# Side-chain replacements in a nanobody against elongation factor 1-beta

The target is archaeal elongation factor 1-beta: MANEVAVSMKIFLEDQGKMGETIAEISKIVKVNSHKTEDIGFGIKALKIIFLMPDGGGIDELEEKIATVPNVSQAQIEEVSRL

The binder starts as this nanobody, numbered sequentially along its chain: QVQLQESGGGLVQAGGSLRLSCAASGNSFSDQSMGWYRQAPGKEREFVAAIITGDVTYYADSVKGRFTISRDNAKNTVYLQMNSLKPEDTAVYYCASDTLDYWGQGTQVTVSS

Folding the sequences together gives this model.
Amino acid sequence: MANEVAVSMKIFLEDQGKMGETIAEISKIVKVNSHKTEDIGFGIKALKIIFLMPDGGGIDELEEKIATVPNVSQAQIEEVSRL
Amino acid sequence: QVQLQESGGGLVQAGGSLRLSCAASGNSFSDQSMGWYRQAPGKEREFVAAIITGDVTYYADSVKGRFTISRDNAKNTVYLQMNSLKPEDTAVYYCASDTLDYWGQGTQVTVSS
């Protein structure tokens, strides 16, 4: 726990109706601690997740992996916090 | 106050192309999500395309692969490039901001067969 960080990430989806499936696929890559939606205009929602990972680098690689999940158009790290 | 003015509509044959522009007056809108709606006679206004902060784009299924939304922040202008137009694309096209409290007066697009 002293060696973990919380990463806040905004996920843009191709199909809003597949949000649950997309969360499940992301959960295979990272330990999703929480998730919510953000209204980004025009009836479109982004997925916001917080996940935990060891403090030792590799965030950019996880971002790239998450960006390759089907239905994910872009993933953006918003905040990294030590626990 | 922000005002939006659409232009670029007109009459075009099926298979043709048009480029719509949406110019904003006032302050920069580079941080705002902008988009296009359209409304055909007797139908509800429908979403066409949006460009979100960070240049992420969204399209209605009916226009994917044919329409492209873009912006030029230096000119406070959003564009909608419409290719492979079909008669079903006939509508008044409206530009809107992410608050949806602001949109223009519309520009008519008519696609003949």

Every structure and effect described here comes from a computed prediction of the interface, not from measurement.

## Round 1: I52Y and G54V

Will the target be bound less tightly after I52Y and G54V in the binder's CDR2? No, more tightly, by prediction. I52 rests against target I40, whereas Y52 also reaches I44 and hydrogen-bonds to the backbone of I40 and G41. G54 only grazes target Q74, while V54 packs against both Q74 and F12. Either replacement could supply the gain, and both pass into the new parent, the design on which the next round builds.

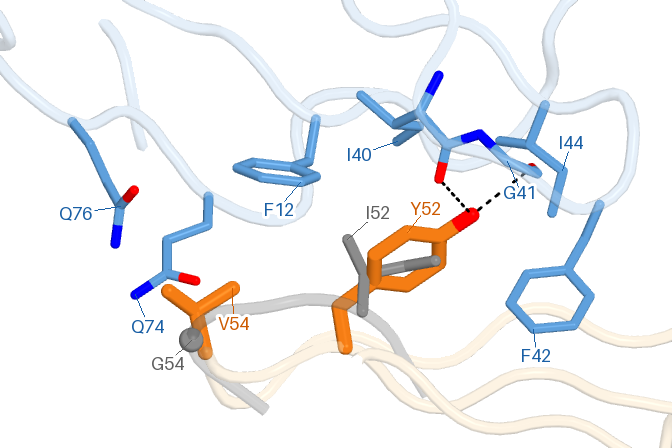
I52Y and G54V beside target F12, I40, G41, I44 and Q74, with old side chains gray, new ones orange and target residues blue. Only one of the repeated predictions is pictured each time, with dashes for its possible hydrogen bonds; the discussion ignores those that don't recur across predictions.

## Round 2: Y52F and Y58G

Can you tell how binding shifts, if at all, with Y52F and Y58G? It is predicted to shift downward. Both CDR2 tyrosines lose the hydroxyls that can bond to the target's backbone, Y52 at I40 and G41, Y58 at L13. Glycine also removes a ring from against target I44. The variant cannot be placed reliably, and the parent stays.

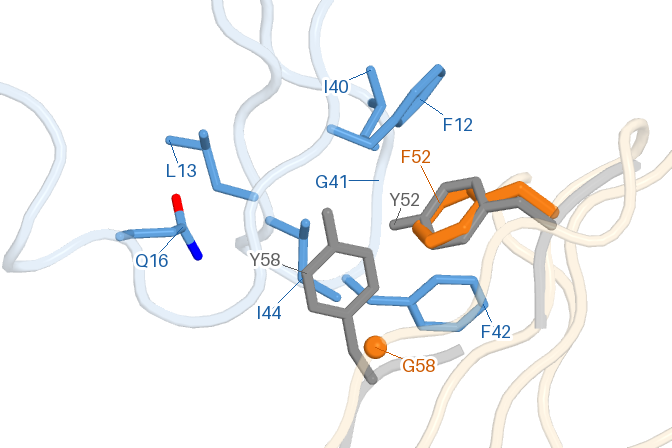
Y52F and Y58G near target L13, I40, G41 and I44.

## Round 3: Y52F

Plainly put, does Y52F alone help or harm predicted binding? Neither, really. F52 gives up the hydrogen bonds to target I40 and G41 but still lies against I40 and I44. The ring therefore seems to matter more than its hydroxyl, which points to Y58G as the likely trouble in round 2. The parent keeps Y52.

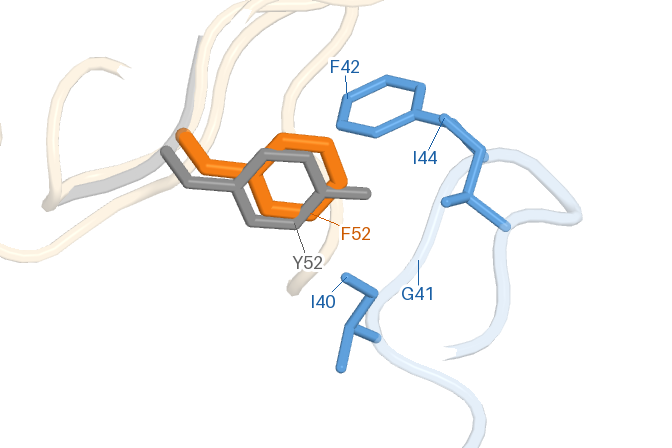
Y52F beside target I40, G41, F42 and I44.

## Round 4: S33V, G35M and V56I

Will the target be held less tightly after S33V, G35M and V56I? Yes, far less tightly, in the prediction. In the parent, S33 and G35 of CDR1 just brush target F42, and V56 of CDR2 sits against target F12. Each replacement adds bulk, so crowding is plausible, but no dependable structure shows it. None is kept.

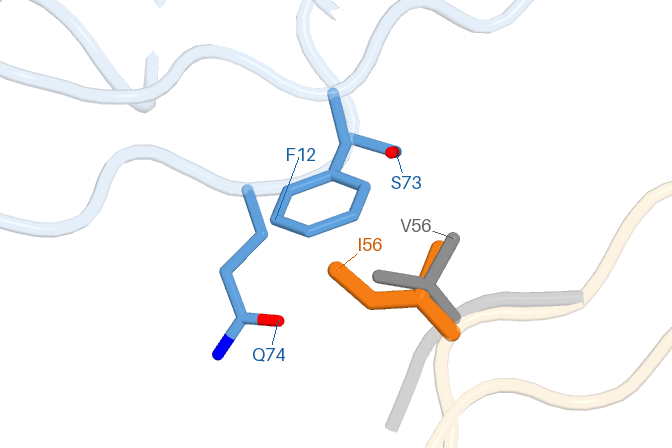
V56I near target F12, S73 and Q74, with the variant laid onto the parent's pose.

## Round 5: Y58R

How does binding shift, if at all, with Y58R? The prediction shifts sharply downward. Y58 hydrogen-bonds to the backbone of target L13 and leans on I44. Where arginine would lie is uncertain, but a flexible, charged chain is probably a poor substitute for a rigid ring beside nonpolar I44. Y58 stays.

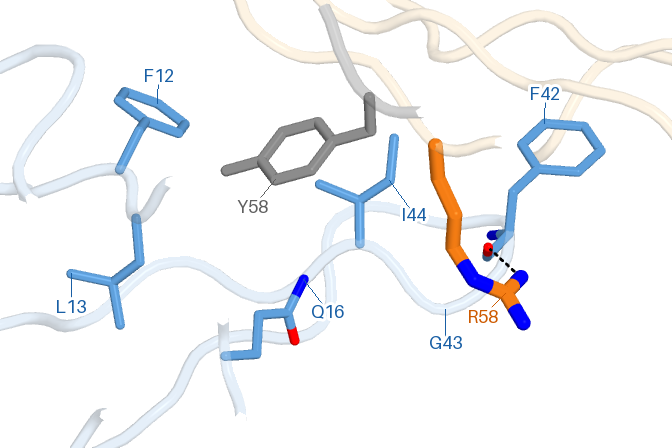
Y58R among target F12, L13, Q16 and I44.

## Round 6: V56I

Does V56I by itself help or harm binding? It is predicted to harm it. V56 packs against target F12, and with one more carbon there the complex no longer models convincingly. The fit may be too snug for isoleucine, so the parent retains valine.

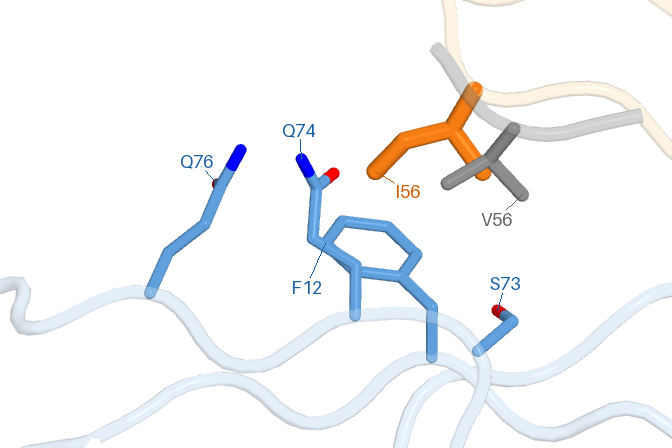
V56I beside target F12, S73, Q74 and Q76.

## Round 7: Y52W

Will the target be bound less tightly after Y52W? Yes, binding is expected to weaken, and Y52 remains. Tyrosine fits against target I40 and I44, while tryptophan's contacts are unresolved. Since phenylalanine is tolerated, the site may suit a single ring better than a broad, fused pair.

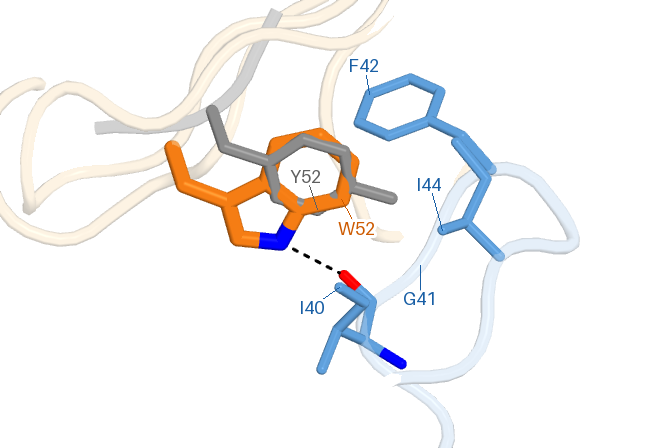
Y52W near target I40, G41, F42 and I44.

## Round 8: Y52E, Y58H and L100A

Can you say which way binding moves, if at all, with Y52E, Y58H and L100A? Computed binding moves downward. Both tyrosines that touch target I44 and bond to the target's backbone are gone, while L100 in CDR3 has no lasting contact to lose. The missing tyrosines are the likelier cause, though the variant has no trustworthy structure. The parent stands.

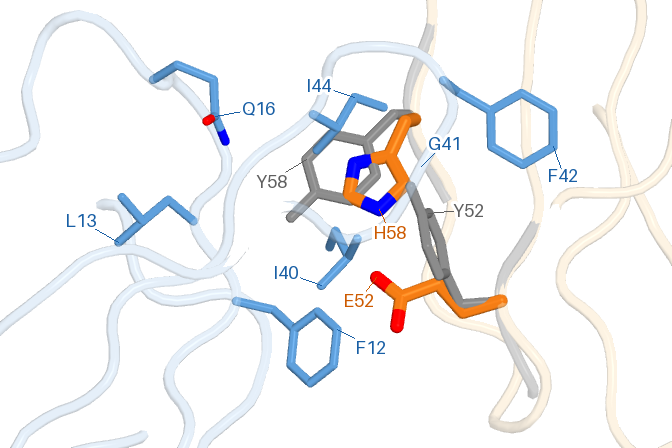
Y52E and Y58H near target L13, I40, G41 and I44, overlaid on the parent's pose.

## Round 9: A50D and Y52D

Do A50D and Y52D help or harm predicted binding? They harm it greatly and are dropped. The parent's A50 lies against target F42, and its Y52 against I40 and I44. The new contacts are unknown, but burying two carboxylates against these hydrophobic residues would probably cost them their surrounding water with little in return.

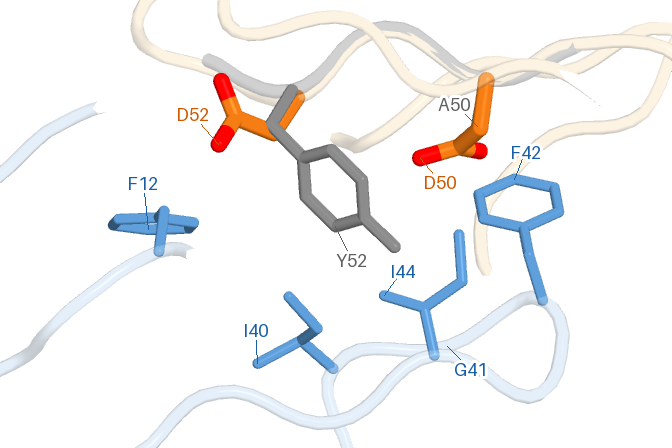
A50D and Y52D near target I40, F42 and I44, set onto the parent's pose.

## Round 10: Y52F, D55G and D98A

Will the hold on the target loosen after Y52F, D55G and D98A? No, it is predicted to be about equally tight. F52 loses the backbone hydrogen bonds but touches target I40, F42 and I44. Binder position 55 makes no stable contact either way, and A98 in CDR3 meets target F42 as D98 does, suggesting that this contact needs no charge. The parent is unchanged.

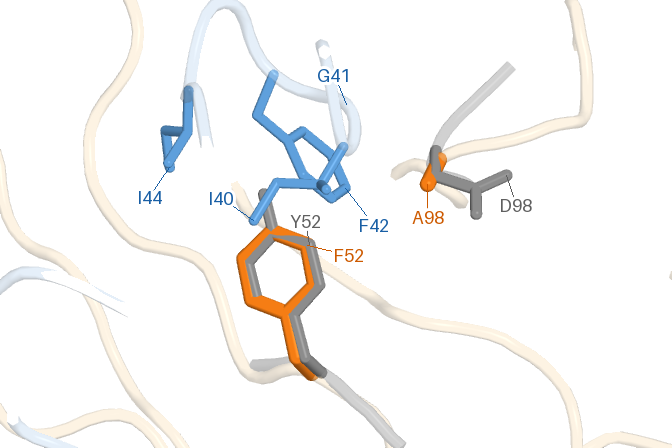
Y52F and D98A beside target I40, G41, F42 and I44.

## Round 11: V56Y and Y58M

What shift in binding, if any, follows V56Y and Y58M? A large downward one is predicted. A big ring replaces the compact valine against target F12, and methionine cannot reproduce the hydrogen bond from Y58 to target L13. Either could be responsible, and no reliable arrangement emerges. Neither goes forward.

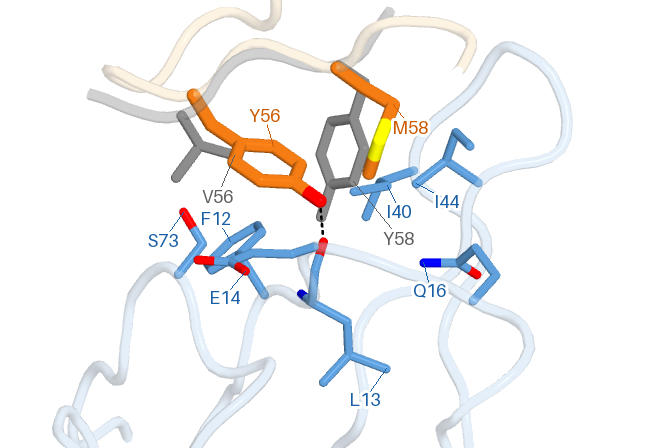
V56Y and Y58M among target F12, L13, I44 and S73.

## Round 12: S33K

Does S33K help or harm modelled binding? Harms. S33 sits at the edge of target F42, hardly touching it. The lysine variant cannot be positioned with confidence, but its length or positive charge may be unwelcome so near that ring. The parent keeps serine.

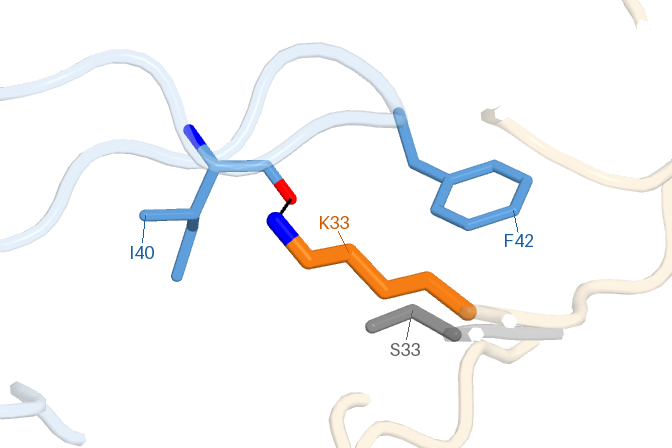
S33K near target I40 and F42.

## Round 13: D31E, Q32L and M34I

Will the target be bound less tightly after D31E, Q32L and M34I in CDR1? No, more tightly, according to the prediction. Before and after, binder positions 31 and 32 make no consistent contact, and 34 only skims target F42. Elsewhere, however, binder S33, Y52 and L100 now pack against F42, so the effect may be indirect, through a resettling of the loops. No single replacement can be credited, and all three enter the parent.

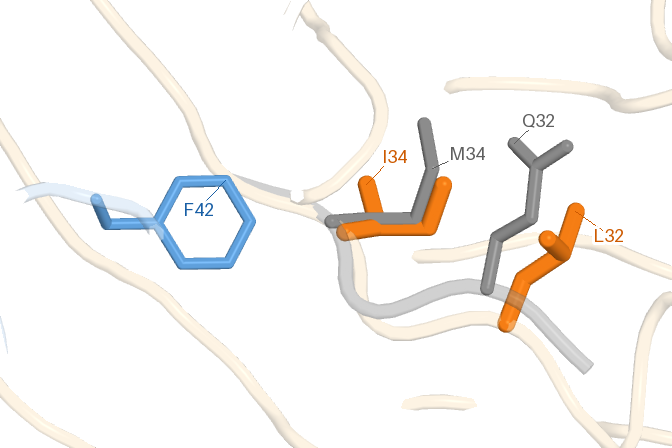
M34I and Q32L with target F42.

## Round 14: L100G

Can you tell how binding shifts, if at all, with L100G? It is predicted to shift upward. Glycine gives up the leucine's contact with target F42, and binder S33 eases away from that ring too. These lost contacts do not explain the gain. G100 joins the parent.

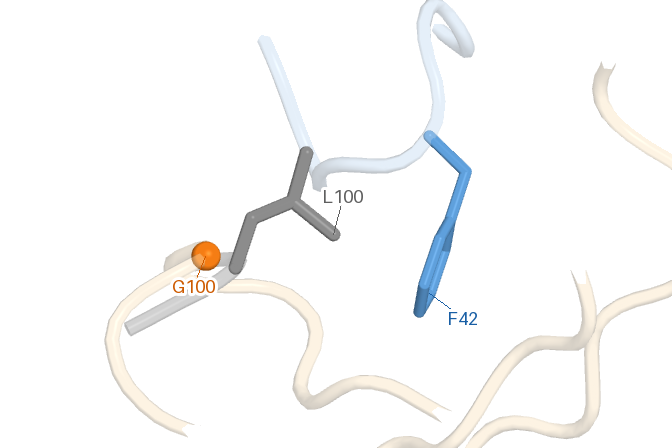
L100G beside target F42.

## Round 15: Y58R

Does Y58R help or harm binding in this parent? It harms predicted binding severely, as in round 5, and is discarded. Here Y58 packs against target L13 and I44 as well as bonding to the L13 backbone, while arginine again leaves the complex poorly defined. The same result in two backgrounds suggests that this tyrosine is an anchor.

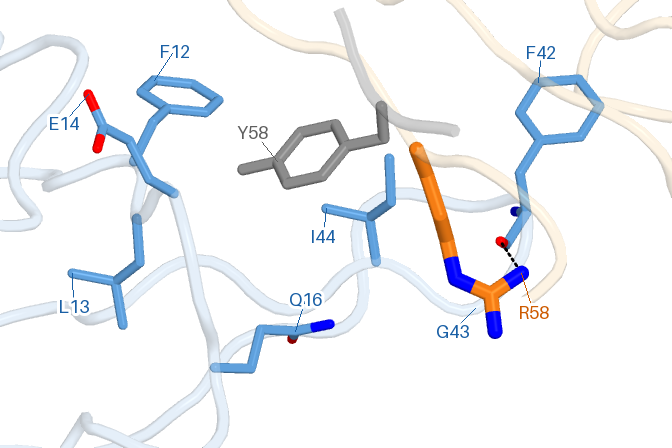
Y58R among target F12, L13, E14, Q16 and I44.

## Round 16: S33R, V56Q and S97T

Will the target be held less tightly after S33R, V56Q and S97T? Yes, much less tightly, by prediction. The parent's S33 and S97 lightly touch target F42, and its V56 rests on target F12 and Q74. Crowding near F42 or a polar amide against F12 could be to blame, but the new contacts cannot be established. All three are left behind.

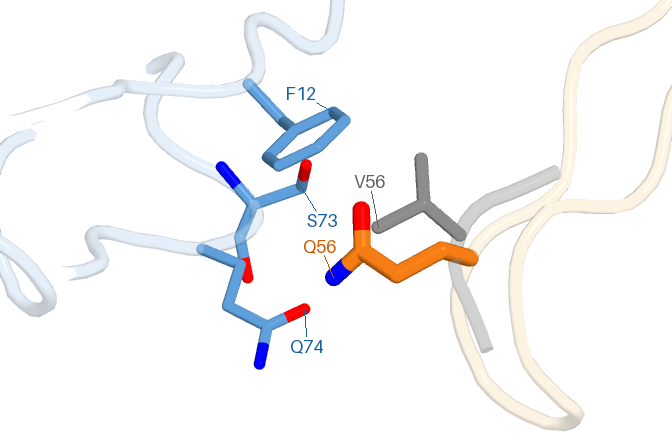
V56Q near target F12, S73 and Q74, superimposed on the parent's pose.

## Round 17: Y52V

Where does binding move, if anywhere, with Y52V? Modelled binding moves downward. Y52 packs against target I40 and F42 and bonds to the backbone of I40 and G41, whereas valine scarcely reaches F12 and I40. Binder Y58 also trades its hydrogen bond and packing at target L13 for contact with I40, and binder S33 settles back against F42. The ring at 52 may thus help hold Y58 in place, and it stays.

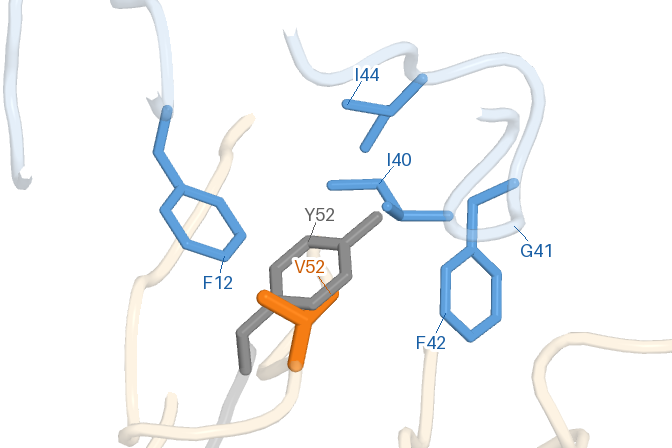
Y52V beside target F12, I40, G41, F42 and I44.

## Round 18: S33D, D55G and D98A

Plainly, do S33D, D55G and D98A help or harm binding? They are predicted to help, and all are kept. Binder position 33 still grazes target F42, 98 still packs against it, and 55 has no regular partner. Binder Y58 stops packing against target L13, so the contacts do not account for the gain. D55G and D98A make little difference alongside Y52F in round 10, which hints at S33D, but no variant isolates it.

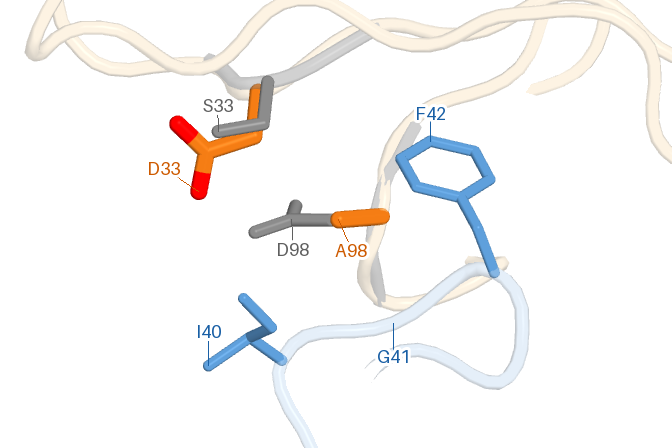
D98A and S33D near target I40, G41 and F42.

## What does this target want from a binder?

The best design carries D31E, Q32L, S33D, M34I, I52Y, G54V, D55G, D98A and L100G. It is predicted to bind far better than the start, with moderate confidence in its modelled interface.

Its sequence is: QVQLQESGGGLVQAGGSLRLSCAASGNSFSELDIGWYRQAPGKEREFVAAIYTVGVTYYADSVKGRFTISRDNAKNTVYLQMNSLKPEDTAVYYCASATGDYWGQGTQVTVSS

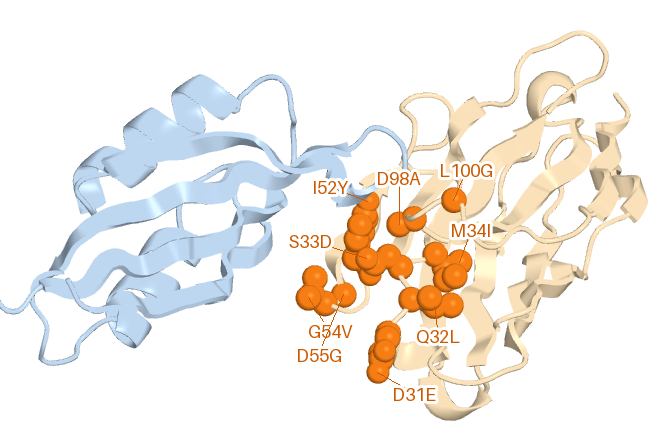
The whole final complex, with the target pale blue, the binder pale orange and side chains that differ from the start as orange spheres.

The predictions favor a largely nonpolar cradle for target F42, formed by the binder's framework Y37 and F47 together with A50, Y52 and A98. At binder position 52 they favor a single aromatic ring against target I40, with phenylalanine doing about as well as tyrosine. At 58 they favor tyrosine, which bonds to the backbone of target L13 and joins binder F47 against target I44. Compact valines at 54 and 56 cover target F12 and Q74, with V54 also reaching Q76, and glycine is preferred to leucine at 100.

The clearest things to avoid, by prediction, are arginine at binder position 58, tryptophan or valine at 52, isoleucine at 56 and lysine at 33. Acidic residues at 50 and 52, other substitutes for Y58 and other large side chains at 56 also look unfavorable, though that evidence comes only from combined replacements.